# A nanobody against CutA

A tryptophan on a helix is the landmark of this site on the bacterial divalent-cation tolerance protein CutA. Around it lie leucine, alanine and isoleucine side chains, bordered by acidic and basic residues.

Target sequence: MSEHYVLFITTGSKEEADKISRGLVEDKLAFCVNAIPGIQSTYYWEGKIHVDEEFLLIVKTRKDRYDALETWVKINHSYEVPEIIALPIEQGLPAYLSGIDDWVTKKE

Starting nanobody (VHH): QVQLVESGGGLVQAGGSLRLSCAASGSISSDYYTGWYRQAPGKQRELVAAISSDGYIAYADSVKGRFTLSRDNAKNTVYLQMNSLKPEDTAVYYCNVRSYETYWGQGTQVTVSS

Here is the predicted structure of the unmutated complex.
């Protein structure tokens, strides 16, 4: 059985959050994306500290789809260096994990 | 170490076509990422087409339907076929390869005249 990933991706607008959420699922790169509005992000970039309101995307997929998912996000994200980090899913409801496998299998 | 040789740039009239090549040599894995970036004067470098290590291909909206990316694994070469070129496609095009490490090509100029 292939391993499963949960990813965290941030974005700066509802429009981009919607675009990324829909695109990842439609292209079978993710099974489910939760979008959380209203997060506050504090980060260092280009010589100063920034504080912005952003969206947090929680993405569920397979480990072996990570490279394709990252490629899609890099091309479709407005940020030059978007936040994309992944953690392995150690356990999950078997039917949910099977749903991930069924949807995100590599095709074509 | 990996070396990248880009080729295929040049001057073309709007509506024309060019085919860019990015040939990788040296110690490269059998499955590697390639991204094509472009940079116009005074603009930030943008990713326009990429192929992931597992073969997934993505395109920026600005080039979808006009650019086609393909990979020849026997030659370790990735091609970018650029059709229906527009003046706004004018830029230096760079290939970016991620294998064991990340490598950049020297760039090839594409100029599309109106």
């Amino acid at each position: 059985m292939s391993e499963h990933y949960v990813l965290f991706i941030t974005t700066g607008s509802k429009e981009e959050a919607d675009k990324i959420s829909r695109g990842l699922v439609e292209d079978k790169l993710a099974f489910c994306v939760n979008a959380i509005p209203g997060i506050q992000s504090t980060y260092y970039w280009e010589g100063k500290i920034h504080v912005d309101e952003e969206f947090l995307l929680i993405v569920k997929t397979r480990k072996d789809r990570y490279d394709a998912l990252e490629t899609w996000v890099k091309i479709n994200h407005s940020y030059e260096v978007p936040e994309i980090i992944a953690l392995p899913i150690e356990q999950g409801l078997p039917a949910y994990l099977s749903g991930i496998d069924d949807w995100v299998t590599k095709k074509e | 170490q990996v070396q990248l040789v880009e080729s295929g740039g040049g001057l073309v009239q709007a509506g024309g076509s060019l085919r860019l090549s990015c040939a990788a040599s040296g110690s490269i894995s059998s499955d590697y990422y390639t991204g094509w970036y472009r940079q116009a004067p005074g603009k930030q470098r943008e990713l326009v087409a990429a192929i992931s290590s597992d073969g997934y291909i993505a395109y920026a909206d600005s080039v979808k339907g006009r650019f086609t990316l393909s990979r020849d694994n026997a030659k370790n070469t990735v091609y970018l076929q650029m059709n229906s070129l527009k003046p706004e496609d004018t830029a230096v095009y760079y290939c970016n390869v991620r294998s064991y490490e990340t490598y950049w090509g020297q760039g090839t100029q594409v100029t599309v005249s109106s």

Every structure and every effect on binding described here is predicted by computation, not measured. Numbering runs sequentially along each chain and follows no antibody scheme. Substitutions are always in the binder, and each mutant is made from the running best and compared with it.

## CDR2 and its flanking loops

The mutant p.Ala50Val + p.Ser52Glu + p.Ser53Asp + p.Tyr59Leu is a far poorer predicted binder than the start. In the starting binder, Ser52 rests against target Asp67 and Ala68, Ser53 hydrogen-bonds to that aspartate, and Ala50 and Tyr59 graze target Ile75. The mutant has no reliable pose. Placing new carboxylates beside the target's Asp67 may cause repulsion, but the substitutions cannot be judged separately.

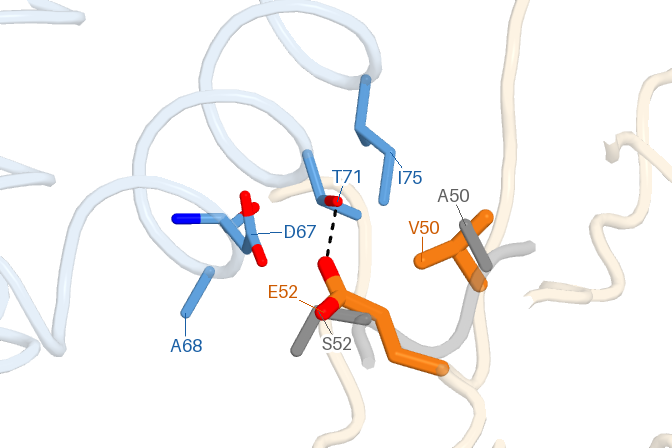
Binder p.Ser52Glu and p.Ala50Val near target Asp67, Ala68, Thr71 and Ile75, with old side chains gray, new ones orange and target residues blue. The close-ups each come from a single predicted structure, whose polar contacts are dashed; the text goes by what most predictions agree on, which may be fewer bonds.

With p.Ala50Asn + p.Asp54Asn + p.Tyr59Ile + p.Arg98Tyr, predicted affinity falls steeply. Binder Asp54 normally forms a salt bridge with target Arg65, as binder Arg98 in CDR3 does with target Glu70. Neutral replacements cannot keep these pairings, which may be partly why no convincing complex emerges.

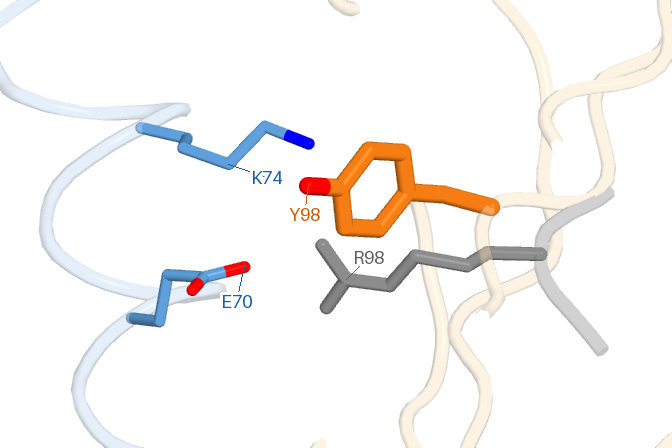
p.Arg98Tyr laid onto the earlier pose, near target Glu70 and Lys74.

On its own, p.Tyr33Ala leaves predicted binding about the same and is not kept. This CDR1 position loses its hydrogen bond to target Lys74, while binder Glu101 gains a salt bridge to that lysine and binder Arg98 shifts away from it to lie against target Glu70. These adjustments may offset the loss.

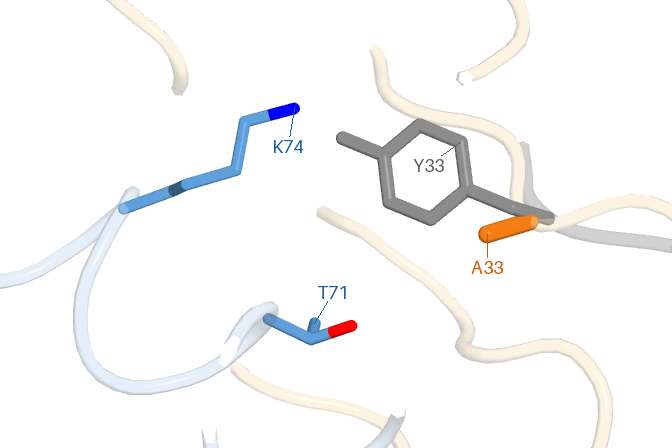
p.Tyr33Ala beside target Thr71 and Lys74.

The single substitution p.Ala50Val is predicted to weaken binding severely. The alanine only brushes target Thr71 and Ile75, yet with valine there is no dependable pose. A branched side chain probably does not fit here, so a light contact need not mean spare room. This substitution could by itself account for the first mutant's result.

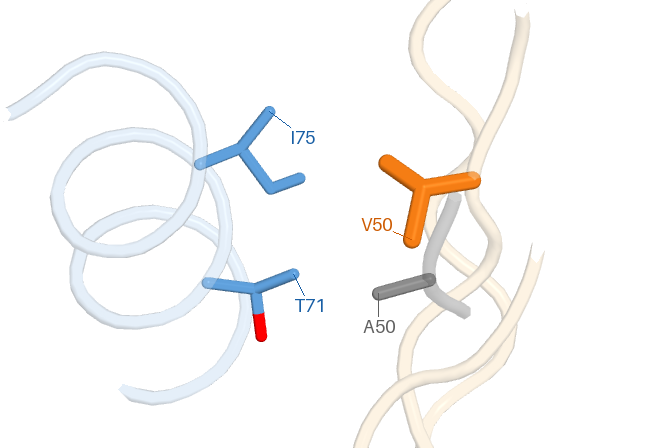
p.Ala50Val beside target Thr71 and Ile75.

The modelled interaction gets much weaker with p.Ala50Asn + p.Asp54Thr + p.Tyr56Phe + p.Tyr59Asn. Binder Tyr56 lies against target Leu29, Ala68 and Trp72, with a hydrogen bond to target Asp27. Phenylalanine keeps the ring but not the hydroxyl. The mutant also enlarges binder position 50 and removes the charge facing target Arg65, and without a credible pose the causes stay entangled.

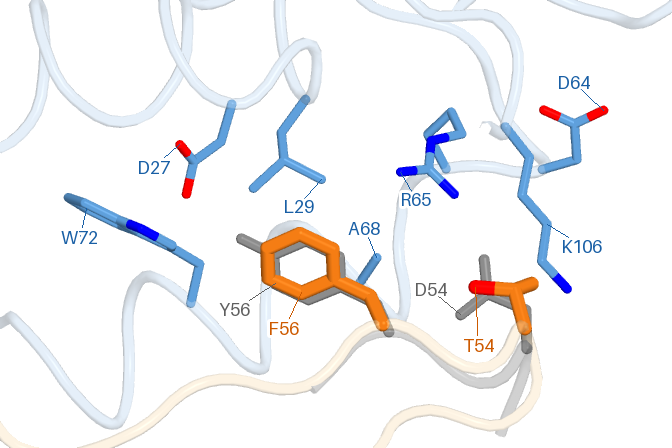
p.Tyr56Phe and p.Asp54Thr laid onto the earlier pose, near target Asp27, Leu29, Arg65 and Trp72.

## CDR1 and its neighbours around target Asp67

The combination p.Tyr33Ala + p.Thr34Val + p.Ser52Ala + p.Glu101Arg is expected to hurt badly. Binder Thr34 and Glu101 have no stable target contact at the start, and the mutant cannot be placed with confidence. One possibility is that removing Tyr33 while reversing the charge of Glu101 leaves neither binder residue able to engage target Lys74.

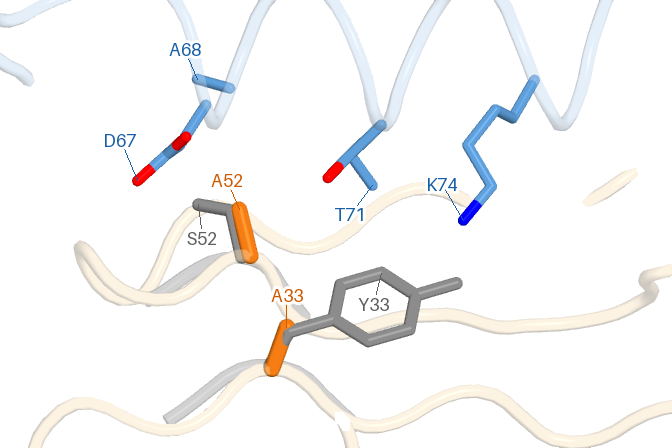
p.Ser52Ala and p.Tyr33Ala near target Asp67, Ala68, Thr71 and Lys74.

Predicted affinity rises with p.Tyr32Lys + p.Tyr33Ser + p.Ser52Ala + p.Tyr56Phe, which becomes the running best. Binder Lys32 just reaches target Asp67, and binder Ser33 gives up the bond to target Lys74 for light contact with Asp67 and Thr71. The binder's Ala52 packs as the serine did, and its Phe56 stays on target Leu29, Ala68 and Trp72 without the bond to Asp27.

Elsewhere, binder Ser53 adds a backbone hydrogen bond to target Asp67, binder Arg98 settles against target Glu70 and away from Lys74, and binder Ala58 leaves target Ile75. A positive charge near the aspartate and a nonpolar ring on the hydrophobic patch both make chemical sense, but the gain belongs to the set.

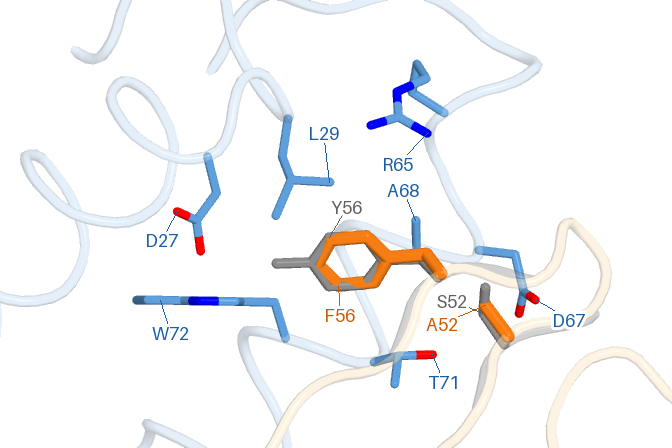
p.Tyr56Phe and p.Ser52Ala among target Asp27, Leu29, Asp67, Ala68 and Trp72.

The mutant p.Lys32Glu + p.Ala50Ser + p.Ser53Asn + p.Arg98Pro is a much poorer predicted binder. It puts a negative charge near target Asp67, alters the serine bonded to that residue and removes the arginine paired with target Glu70. No trustworthy pose results, plausibly because this acidic stretch loses its positive partners.

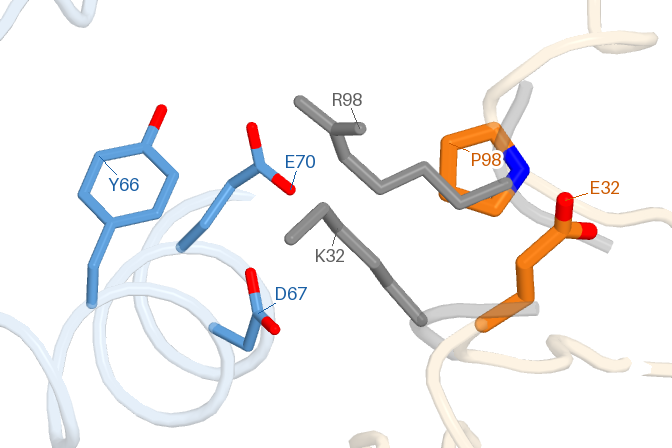
p.Arg98Pro and p.Lys32Glu near target Tyr66, Asp67 and Glu70.

## The outer edges of CDR3 and CDR1

Predicted affinity is essentially unchanged by p.Tyr100Asp, so the running best stands. Neither tyrosine nor aspartate at this CDR3 position makes a lasting target contact.

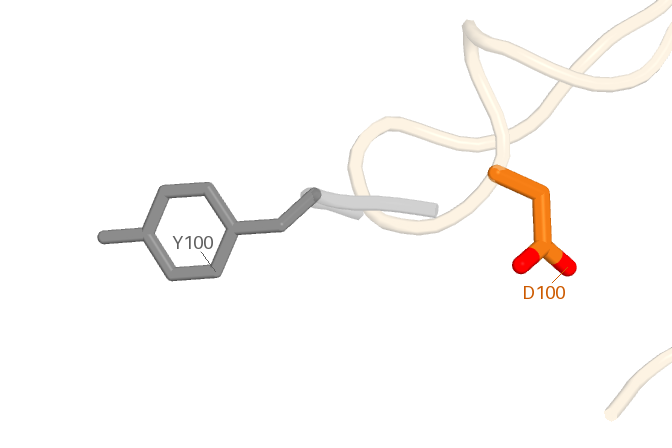
p.Tyr100Asp, with the old binder laid onto the new pose and no target residue close enough to draw.

The substitution p.Asp31Ala is predicted to strengthen binding and is carried forward. Neither side chain holds a contact with the target, but neighbouring binder Lys32 now forms a salt bridge with target Asp67. Binder Ser53 trades its backbone bond for packing against that aspartate, and binder Arg98 keeps its salt bridge to target Glu70 with less packing. Removing a negative charge may free the lysine or ease repulsion from the acidic surface.

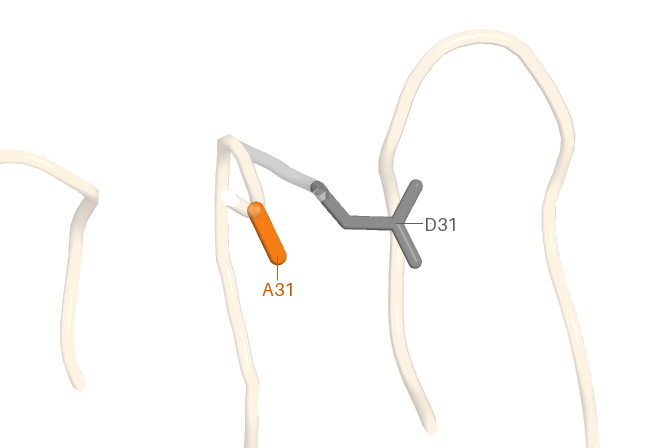
p.Asp31Ala, with no target residue close enough to draw.

## The patch around target Trp72

With p.Lys32Arg + p.Ser53Arg + p.Phe56Ser + p.Tyr59His, the modelled interaction gets far weaker. Both binder residues paired with target Asp67 become bulky arginines, and serine is too small and polar to replace the ring on target Leu29, Ala68 and Trp72. Either could explain the lack of a reliable pose.

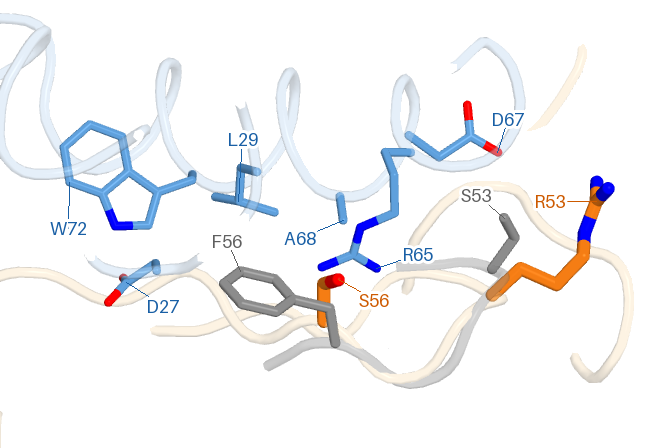
p.Phe56Ser and p.Ser53Arg laid onto the earlier pose, near target Leu29, Asp67, Ala68 and Trp72.

Predicted affinity drops sharply with p.Ser53Arg + p.Asp54Glu + p.Phe56Ile + p.Tyr59Asp. In the running best, binder Asp54 pairs with target Arg65 and hydrogen-bonds through its backbone to target Lys106. Glutamate preserves the charge and isoleucine the nonpolar character of what they replace, but both change shape, and arginine may crowd target Asp67. The pose is too uncertain to tell which matters.

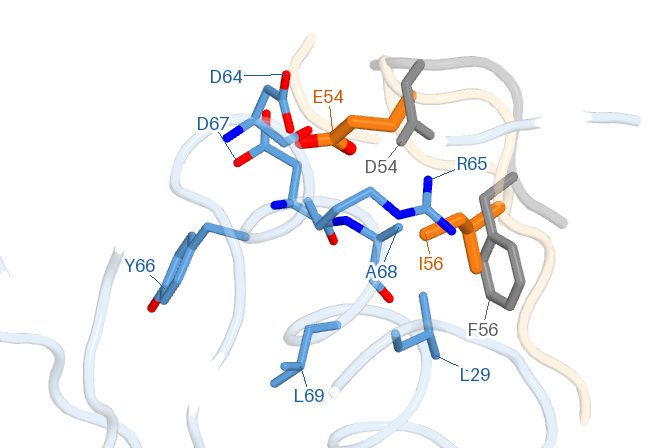
p.Phe56Ile and p.Asp54Glu laid onto the earlier pose, near target Leu29, Arg65 and Ala68.

The set p.Asp54Val + p.Phe56Trp + p.Ala58Phe + p.Arg98Tyr is expected to hurt greatly. Binder Phe56 and Ala58 both lie against target Trp72 at this stage, so enlarging them may overfill the space. The partners of target Arg65 and Glu70 also lose their charges, and no clear binding mode remains.

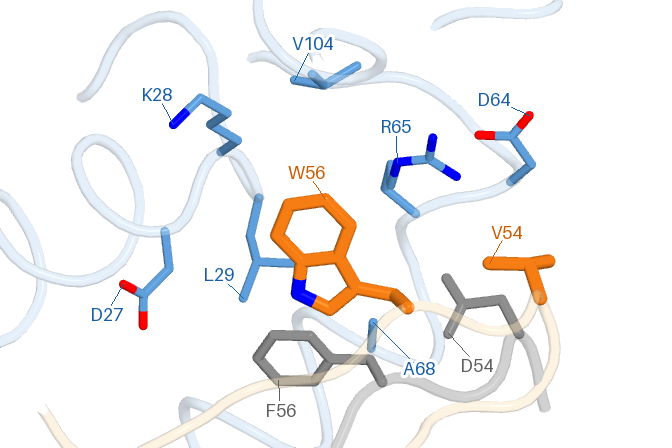
p.Phe56Trp and p.Asp54Val near target Asp27, Leu29, Arg65 and Ala68.

The mutant p.Ser33Ala + p.Phe56Met + p.Ala58Gly + p.Arg98Tyr is predicted to weaken binding. Binder Ala33 skims target Thr71 as the serine did. Methionine touches target Ala68 and Thr71 but abandons Leu29 and Trp72, and glycine leaves Trp72 too, only grazing Ile75. Tyrosine lies against target Glu70 without a salt bridge, and binder Ala52 slips off target Asp67. Reduced hydrophobic packing and the lost charge pair probably both contribute.

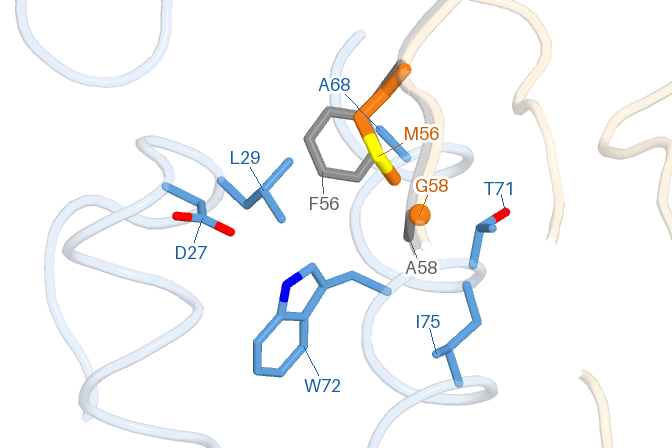
p.Phe56Met and p.Ala58Gly near target Leu29, Ala68, Thr71, Trp72 and Ile75.

## Loop positions away from the target

The modelled interaction gets stronger with p.Thr34Val + p.Tyr100Asp + p.Glu101Arg + p.Thr102Asp, the new running best. None of these positions contacts the target steadily before or after, and binder Ala58 merely moves from target Trp72 to Ile75. The contacts do not explain the gain. Binder Val34 and Arg101 also appeared in a much weaker predicted binder earlier, so their effect may depend on the surrounding sequence.

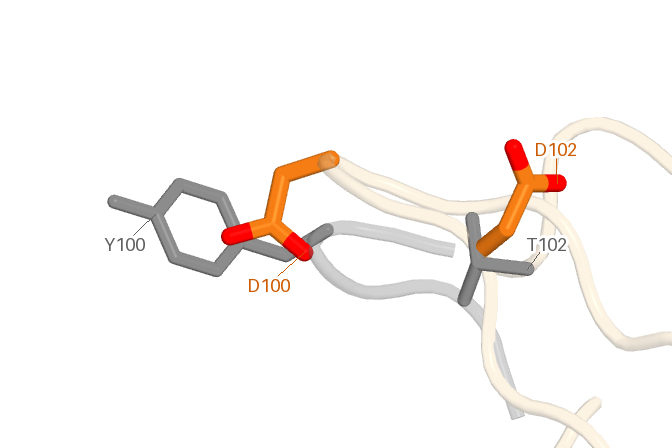
p.Thr102Asp and p.Tyr100Asp, with no target residue close enough to draw.

## The contacts at target Asp67 and Trp72

Alone, p.Ser53Asn gives a poorer predicted binder. Asparagine hydrogen-bonds to target Asp67 and packs against it just as serine does, so the contacts offer no explanation. The smaller side chain may simply fit with less strain.

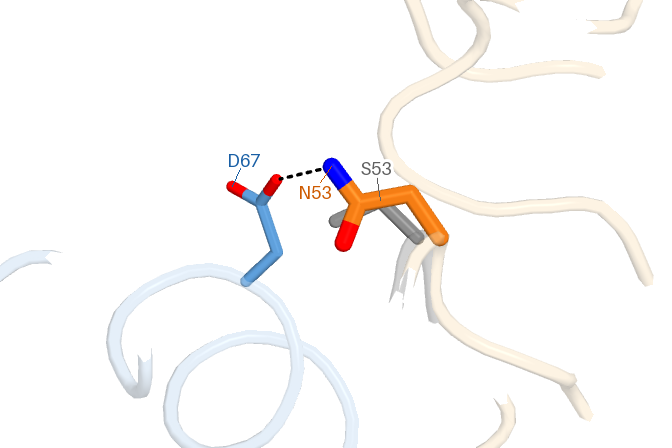
p.Ser53Asn beside target Asp67.

Predicted affinity falls a long way with p.Phe56Trp. Tryptophan meets the same target residues as phenylalanine, namely Leu29, Ala68 and Trp72. The larger ring presumably fits them less well, though the contacts themselves do not show it.

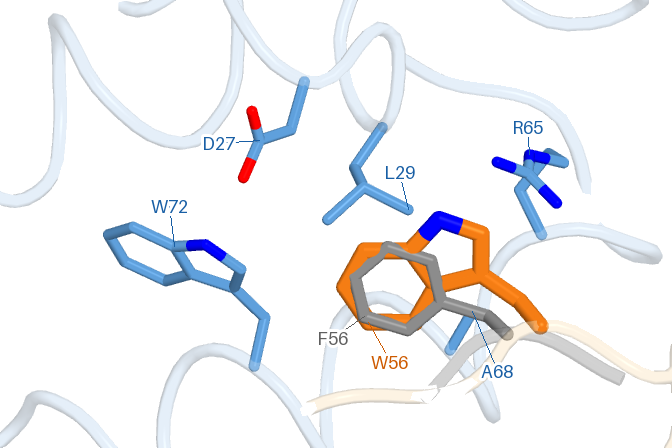
p.Phe56Trp among target Asp27, Leu29, Arg65, Ala68 and Trp72.

The mutant p.Ala31Ser + p.Lys32Arg + p.Phe56Tyr + p.Arg98Tyr is expected to hurt considerably. Binder Tyr56 regains the hydrogen bond to target Asp27, and binder Ser31 brushes target Asp67. However, binder Arg32 loses the lysine's salt bridge to that aspartate and only skims target Glu70, binder Tyr98 holds no contact, and binder Ser53 stops packing on target Asp67. The restored hydrogen bond apparently cannot make up for the lost charge pairs.

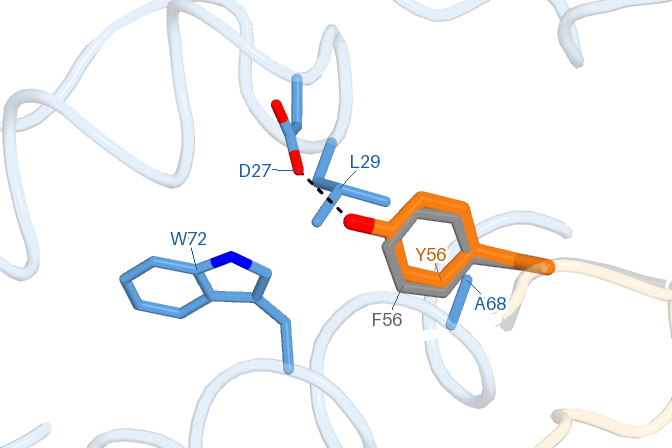
p.Phe56Tyr among target Asp27, Leu29, Ala68 and Trp72.

## The whole interface

The best design overall carries p.Asp31Ala + p.Tyr32Lys + p.Tyr33Ser + p.Thr34Val + p.Ser52Ala + p.Tyr56Phe + p.Tyr100Asp + p.Glu101Arg + p.Thr102Asp. It is a far better predicted binder than the start, with a confidently modelled interface.

Final nanobody: QVQLVESGGGLVQAGGSLRLSCAASGSISSAKSVGWYRQAPGKQRELVAAIASDGFIAYADSVKGRFTLSRDNAKNTVYLQMNSLKPEDTAVYYCNVRSDRDYWGQGTQVTVSS

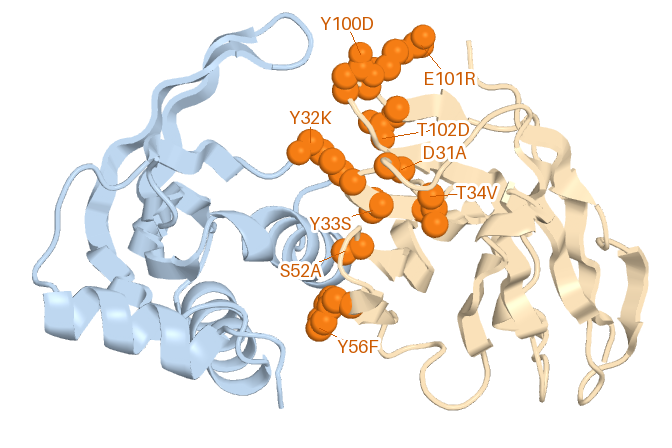
The final complex, with the target pale blue, the binder pale orange and side chains that differ from the start as orange spheres.

The predictions favor a medium-sized aromatic ring, phenylalanine, at binder position 56 against target Leu29, Ala68 and Trp72. Around it they favor complementary charges, with binder Lys32, Asp54 and Arg98 facing target Asp67, Arg65 and Glu70 respectively, although these pairs were only altered alongside other substitutions.

Small side chains suit the close approach to the helix: binder Ala50, Ala52, Ala58 and the hydrogen-bonding Ser53. In the framework, binder Leu47 packs on target Lys74 and Ile75, and binder Tyr37 hydrogen-bonds to that lysine. Neither was varied.

The clearest things to avoid in the binder, according to the predictions, are valine at position 50, tryptophan at 56, asparagine at 53 and an acidic residue at 31, next to the lysine that reaches target Asp67.